Side-chain substitutions in a minibinder against leucyl/phenylalanyl-tRNA--protein transferase

The surface covered by this binder lies in the N-terminal part of leucyl/phenylalanyl-tRNA--protein transferase from Laribacter hongkongensis. It is made of loops and strands, and mixes nonpolar side chains with several acidic ones. The binder, a helical protein of 69 residues, meets it with helices 1 and 3.

Target sequence: MIAWLDEDEPFPPVEQALTEPSGLLAASADLPVSRLVTAYRRGIFPWFNPGEPVLWWSPDPRMVLYPAELHVPRSLEKVLRHRRYTVTVDRAFGSVIRACAAPTPARPASWITPEIISTYSQLYRLGLAHSVETWIDGQLAGGFYGVMIGRMFYGESMFAQAPDASKIAFAHLMRRFAGHGIDMIDCQMHTAHLARFGGREIPRSDFVATVNTLTAQPAPPDLWRWSHCNEPA

Starting binder: MTVKSLFSDVLILIIKLEADGRYAKEELERLRRLISGIGEKAKDNPKTQQFVRLYYRKLAMFIEKRAAQ

Structure prediction before any mutation:
């Protein structure tokens, strides 16, 4: 049995999440911005099929990445040094989330619906969602977006239209985070590729305790005000 | 049974059916009864009626997948 949440009902304790299906905690008819923010602060995220009720998840264990523990494979390190590209932040959020919503051979149906795009664009306007873009030859070649509450970042989705373009954006953000005291990010269920960069599973209880601390801390100033132009000689 | 408890049972049963792919006749009949119960108890809720129609479409797809086995 999972809770069906009316507009004003609080989330149940995350310990009530099912083990089968793993992490399913609650459902609701809609996805208001205020509920979404409350969910992230409690280690809960939405994931549901288009047109269906909103499903709320808190898996155990939780996949995380510590930016200071980022592993960059040698092949990607060569790309970061020798390829010509520009990385920007918050320049094309709408284009990034729509590109992440596009079907791919690996994901023919996307949970990123017009409702999701609208809701996360509201988070972006509030300063609670951000995008990172990789530009190659003046064109948007890849990127990703996520949610930032205090010092806690939640990786949402990524896309690449050129080889390694999403990984370039991600590596630059993680190195920025490591240099600015961002200690942990959430990889969620759909960021398994990010686990290869040094992600690991931790108990949900440890994840929630850390999220409670990080979301209560102010974001570092200028964390999201940077770019990188890579012009190898 | 409340609308909320009916929704909980419908959601869990749909996830189970999609995961195991067996579409047992008894489970499909149970799903139909649960969806019908939501429709009866929530006649005046347009959003809920949209979900009811969606779930009947899912039920129809499960019946067809069972018949194809």
């Amino acid at each position: 049995m999972i809770a069906w949440l009316d507009e004003d009902e609080p989330f149940p304790p995350v310990e009530q999440a099912l083990t089968e299906p793993s992490g399913l905690l609650a459902a609701s008819a809609d996805l208001p911005v205020s509920r979404l923010v409350t969910a992230y602060r409690r280690g809960i995220f939405p994931w549901f099929n288009p047109g269906e009720p909103v499903l709320w998840w808190s898996p155990d264990p939780r996949m995380v990445l510590y930016p200071a523990e980022l592993h960059v494979p040698r092949s990607l390190e060569k790309v970061l040094r020798h390829r010509r590209y520009t990385v920007t932040v918050d320049r094309a959020f709408g284009s990034v989330i729509r590109a992440c919503a596009a079907p791919t051979p690996a994901r023919p149906a996307s949970w990123i619906t017009p409702e999701i795009i609208s809701t996360y664009s509201q988070l972006y306007r509030l300063g609670l969602a951000h995008s990172v873009e990789t530009w190659i030859d003046g064109q948007l070649a890849g990127g990703f977006y996520g949610v930032m509450i205090g010092r806690m970042f939640y990786g949402e989705s990524m896309f690449a239209q050129a080889p390694d373009a999403s990984k370039i954006a991600f590596a630059h953000l993680m190195r920025r985070f490591a240099g600015h005291g961002i200690d942990m990010i959430d990889c969620q269920m759909h960021t398994a590729h990010l686990a290869r960069f040094g992600g690991r599973e931790i108990p949900r209880s440890d994840f929630v305790a850390t999220v409670n601390t990080l979301t209560a801390q102010p974001a570092p100033p200028d964390l999201w005000r940077w770019s990188h132009c890579n012009e190898p000689a | 049974m409340t609308v909320k408890s009916l929704f909980s049972d419908v959601l869990i049963l749909i996830i189970k059916l999609e995961a195991d792919g067996r579409y047992a006749k008894e489970e499909l009949e149970r799903l139909r009864r649960l969806i019908s119960g939501i429709g009866e108890k929530a006649k005046d809720n347009p959003k809920t009626q949209q979900f009811v129609r969606l779930y009947y479409r899912k039920l129809a797809m499960f019946i067809e997948k069972r018949a194809a086995q």

All structures and binding outcomes here are predicted, and none has been measured. Each mutant is built on and compared with the reference, the best design so far, which at first is the starting binder.

The first mutant combines Phe51His and Leu54Ala in helix 3. Phe51 lies among the target's Trp4, Ala29, Glu52 and Pro53, and Leu54 rests against that same glutamate. Predicted affinity is far lower, and no reliable bound arrangement emerges. Both substitutions remove nonpolar surface, but this pair alone cannot show which matters more.

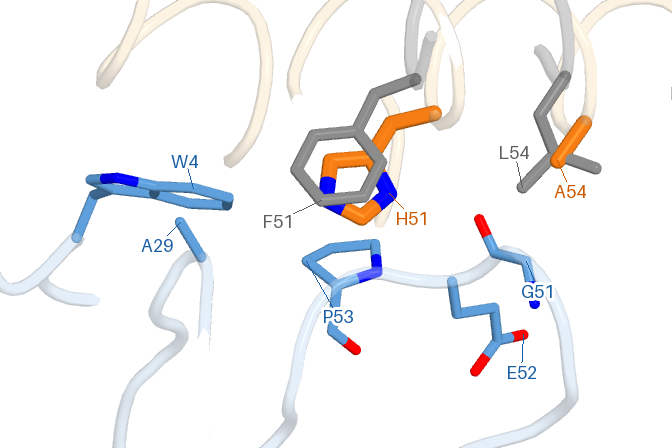
Phe51His and Leu54Ala near target Trp4, Ala29, Glu52 and Pro53, with old side chains in gray, new ones in orange and target residues in blue. The close-ups each come from a single predicted structure, whose polar contacts are dashed; only those that persist from model to model count as bonds in the text.

Gly37Asp alters a helix 2 position that has no lasting contact with the target. Predicted binding is essentially unchanged, and the reference stays. The aspartate makes no stable contact either, and although binder Lys58 stops packing against target Glu52, that loss appears to cost little.

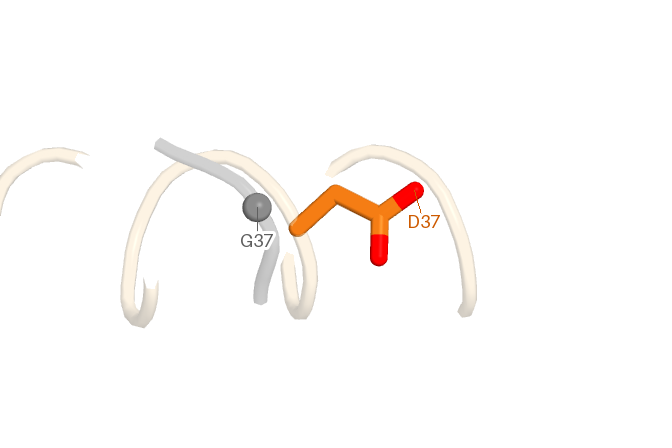
Gly37Asp, with no target residue near enough to show.

The next mutant pairs Gly37Asp with Lys58Thr. Unlike Gly37, Lys58 in helix 3 reaches the target, lying against Glu52 and forming a salt bridge with it. The modelled interface deteriorates sharply, and the binder can no longer be placed with confidence. Since Gly37Asp alone is neutral, Lys58Thr is the likely cause: threonine is short and uncharged, and cannot replace the ion pair.

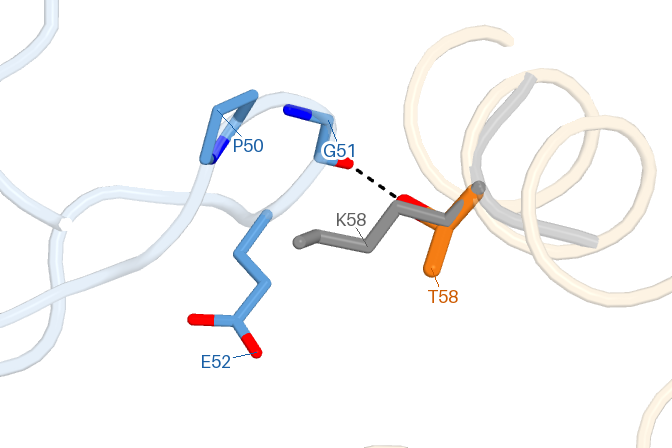
Lys58Thr near target Pro50, Gly51 and Glu52, with the old binder superimposed on the new pose.

In helix 1, Asp9Glu lengthens a binder side chain that only grazes target Met1. The mutant slightly outperforms the reference in silico and takes its place. The glutamate now lies against Met1, while binder Ser5 loses its contact there. The extra methylene probably supplies the reach, and trading one contact for another may explain why the gain is small.

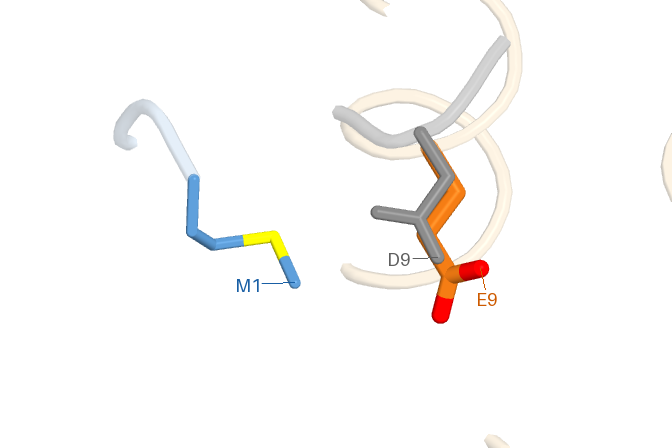
Asp9Glu beside target Met1.

Phe51His is now made alone, replacing a ring that in this reference touches target Ala29, Glu52 and Pro53. It is predicted to impair binding severely, leaving no trustworthy model of the complex. Histidine is smaller and more polar than phenylalanine, so this site seems to favor a large nonpolar ring. This substitution could by itself account for the first mutant's result.

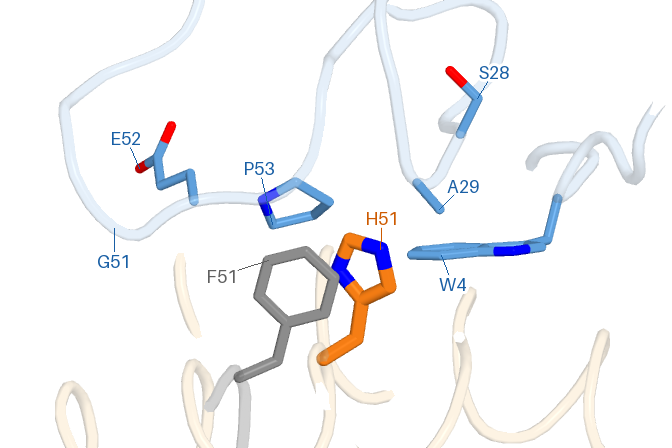
Phe51His among target Trp4, Ala29, Glu52 and Pro53.

Ser8Trp and Glu9Leu change neighbors in helix 1. Binder Ser8 forms a hydrogen bond to the backbone of target Ile2, and binder Glu9 contacts target Met1. The modelled interaction gets much weaker, and the binder's position becomes uncertain. A bulky indole may not fit where serine approaches the target backbone, though the leucine's share cannot be separated out.

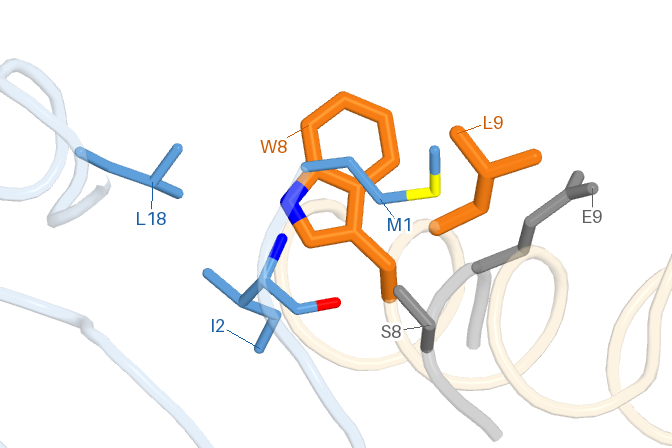
Ser8Trp and Glu9Leu near target Met1, Ile2 and Leu18.

Leu11Ile exchanges isomers at a helix 1 position that touches target Trp4, Pro53 and Leu55. Predicted affinity is much higher, and this mutant becomes the reference. Of those three partners, Ile11 keeps only Leu55, while binder Leu54 gains a contact with target Gly51. The contacts do not explain so large an effect. Possibly a side chain branched nearer the backbone lets the helices sit better on the target.

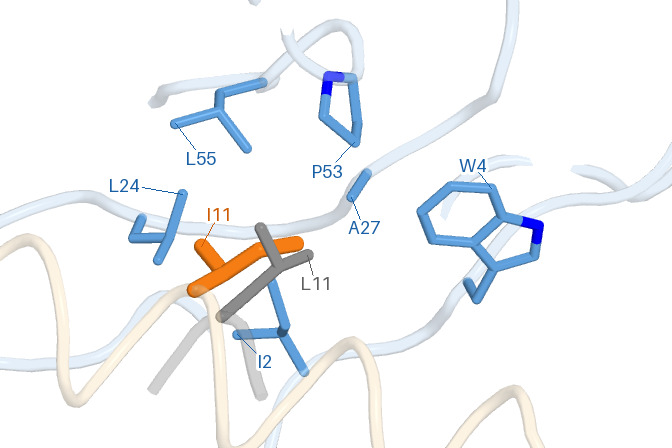
Leu11Ile with target Ile2, Trp4, Leu24, Ala27, Pro53 and Leu55.

Leu54Glu replaces the helix 3 leucine that now rests on target Gly51 and Glu52. This mutant underperforms in silico. The glutamate still touches Gly51, but brings its negative charge close to that of Glu52. Repulsion probably outweighs the packing gained elsewhere, by binder Ile11, Ile12 and Lys58 against target Ile2, Pro21 and Glu52 respectively.

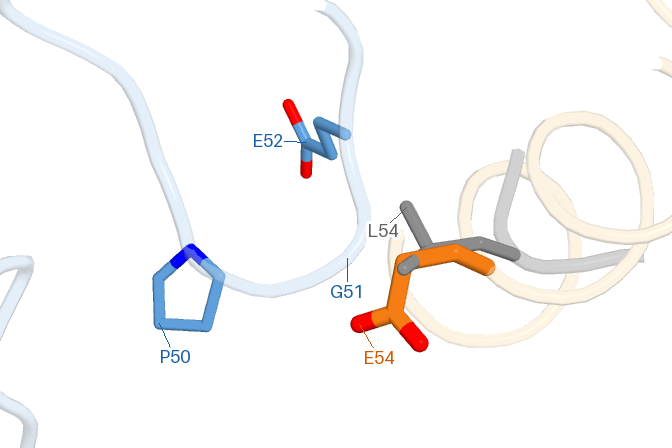
Leu54Glu beside target Pro50, Gly51 and Glu52.

Ser8Tyr changes the serine that sits against target Met1 and Ile2 and hydrogen-bonds to the Ile2 backbone. The modelled interface deteriorates greatly. Tyrosine touches both residues, but the hydrogen bond is gone. Binder Ile12 also moves from target Leu18 to Pro21, and binder Phe51 loses target Trp4 and Ala29. A large ring at position 8 apparently displaces the binder, a reading that fits the earlier tryptophan mutant too.

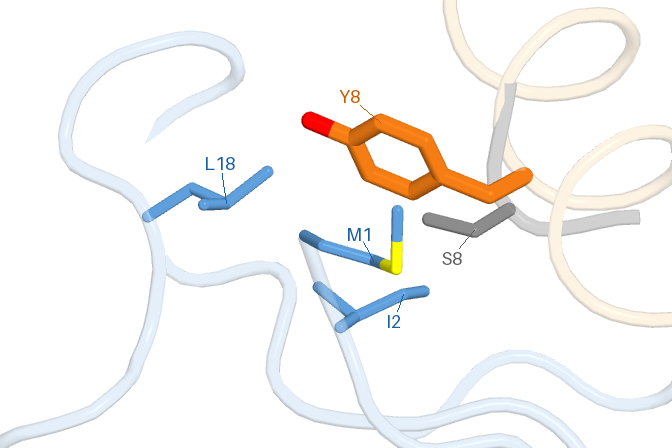
Ser8Tyr near target Met1, Ile2 and Leu18.

Lys4Ile falls near the start of helix 1, where the lysine lies along target Trp4 and forms salt bridges with the target's Asp6 and Glu9. The result is a far lower predicted affinity. Isoleucine keeps the tryptophan contact but neither salt bridge. Across the interface, binder Phe51 parts from target Trp4 and Ala29, and binder Leu54 from target Glu52. The positive charge therefore seems to help hold the whole binder in position.

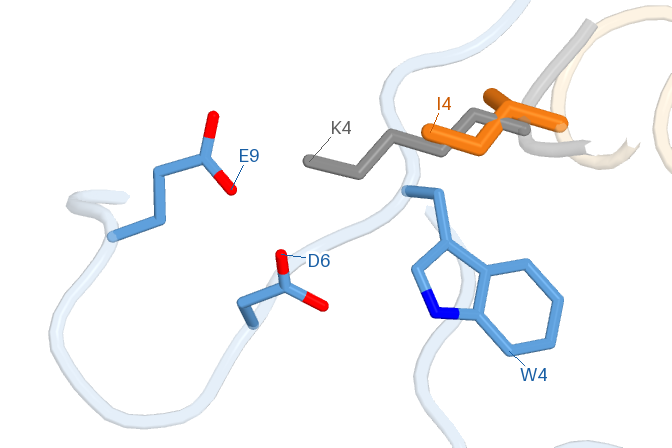
Lys4Ile with the target's Trp4, Asp6 and Glu9.

Phe51Leu and Leu54Arg come together in helix 3. Phe51 contacts target Trp4, Ala29, Glu52 and Pro53, and Leu54 contacts target Gly51 and Glu52. The pair is predicted to impair binding greatly, and yields no dependable bound structure. Loss of the phenyl ring is a plausible cause, given the effect of Phe51His, but the arginine may also contribute.

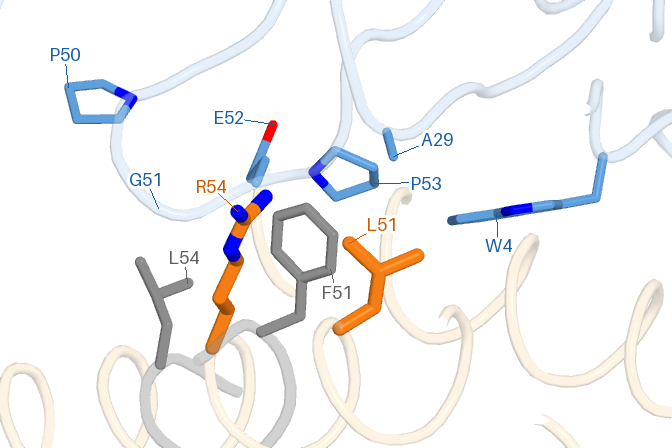
Phe51Leu and Leu54Arg near target Trp4, Ala29, Gly51, Glu52 and Pro53.

Gly37Glu returns to the helix 2 glycine, which still has no regular partner on the target. The modelled interaction gets weaker. Glutamate finds no partner either, so the contacts do not explain why it fares worse than aspartate does in an earlier reference.

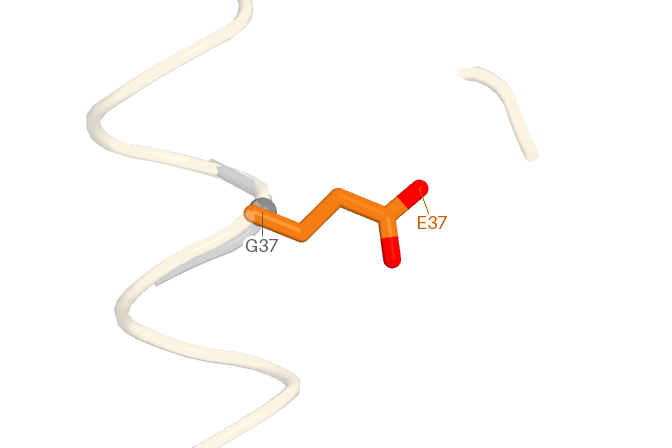
Gly37Glu, with no target residue close enough to appear.

Thr48His and Leu54Ala both lie in helix 3. Thr48 has no persistent target contact, whereas Leu54 lies against target Gly51 and Glu52. The modelled interface improves, and both substitutions pass into the reference. His48 just brushes target Trp4, Ala54 only skims Gly51 and Glu52, and binder Ile11 gains a contact with target Ile2. Neither substitution can be credited alone, but the leucine's packing is evidently dispensable in this setting.

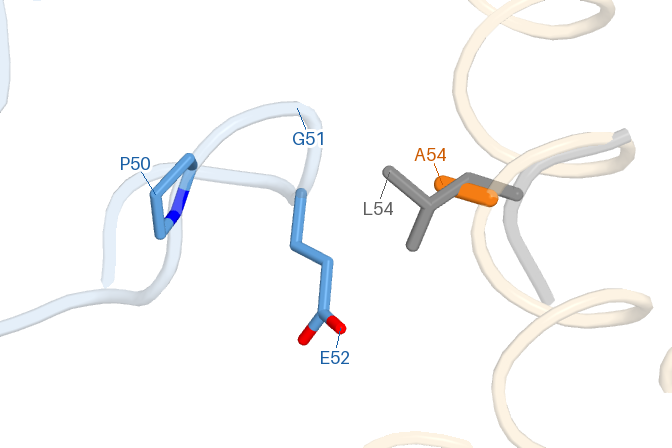
Leu54Ala beside target Pro50, Gly51 and Glu52.

Ile15Leu swaps isomers at a helix 1 position that meets target Pro21 and Trp57. Predicted affinity is about the same, so the reference keeps isoleucine. Leucine touches the same two residues, and binder Lys58 gains packing against target Glu52. Branching seems to matter less here than at position 11.

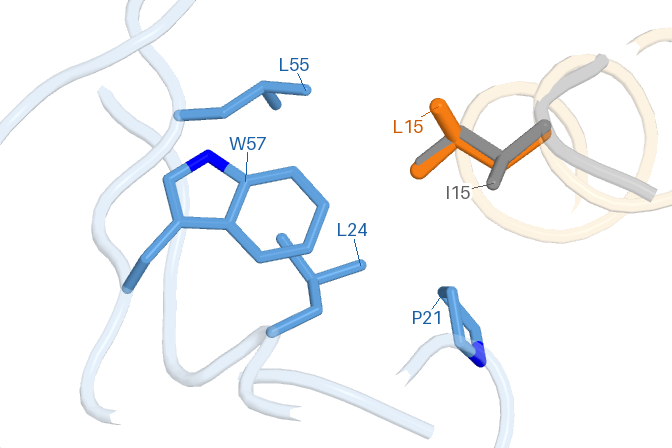
Ile15Leu among target Pro21, Leu24, Leu55 and Trp57.

The best design of the series carries Asp9Glu, Leu11Ile, Thr48His and Leu54Ala. It far outperforms the starting binder in silico, and its interface is predicted with confidence.

Final binder: MTVKSLFSEVIILIIKLEADGRYAKEELERLRRLISGIGEKAKDNPKHQQFVRAYYRKLAMFIEKRAAQ

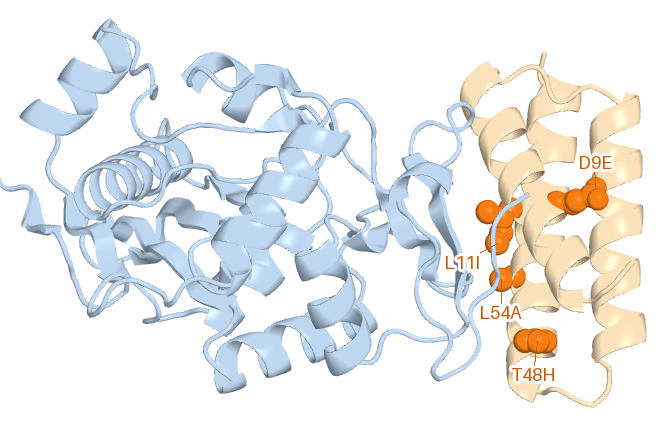
The final complex, with the target in pale blue, the binder in pale orange and side chains that differ from the start as orange spheres.

Against this target, the predictions favor a nonpolar core flanked by positive charges. In helix 3, they favor phenylalanine at position 51, set among target Trp4, Ala29 and the loop from Gly51 to Pro53. In helix 1, they favor isoleucine at position 11, against target Ile2 and Leu55, and a small serine at position 8 that can hydrogen-bond to the Ile2 backbone. Position 15 accepts isoleucine or leucine. Binder Lys4 pairs with the target's Asp6 and Glu9, and binder Lys58 with its Glu52. The binder's Ser5, Phe7, Ile12, Lys47 and Tyr55 add packing, though no mutant tests them.

Glutamate at binder position 9 gives a slight predicted gain, and His48 with Ala54 is favored as a pair. The changes to avoid, by the same predictions, are replacing Phe51, removing the charge at position 4 or 58, putting a bulky ring at position 8, and placing glutamate at position 54 or, for reasons that remain unclear, at position 37.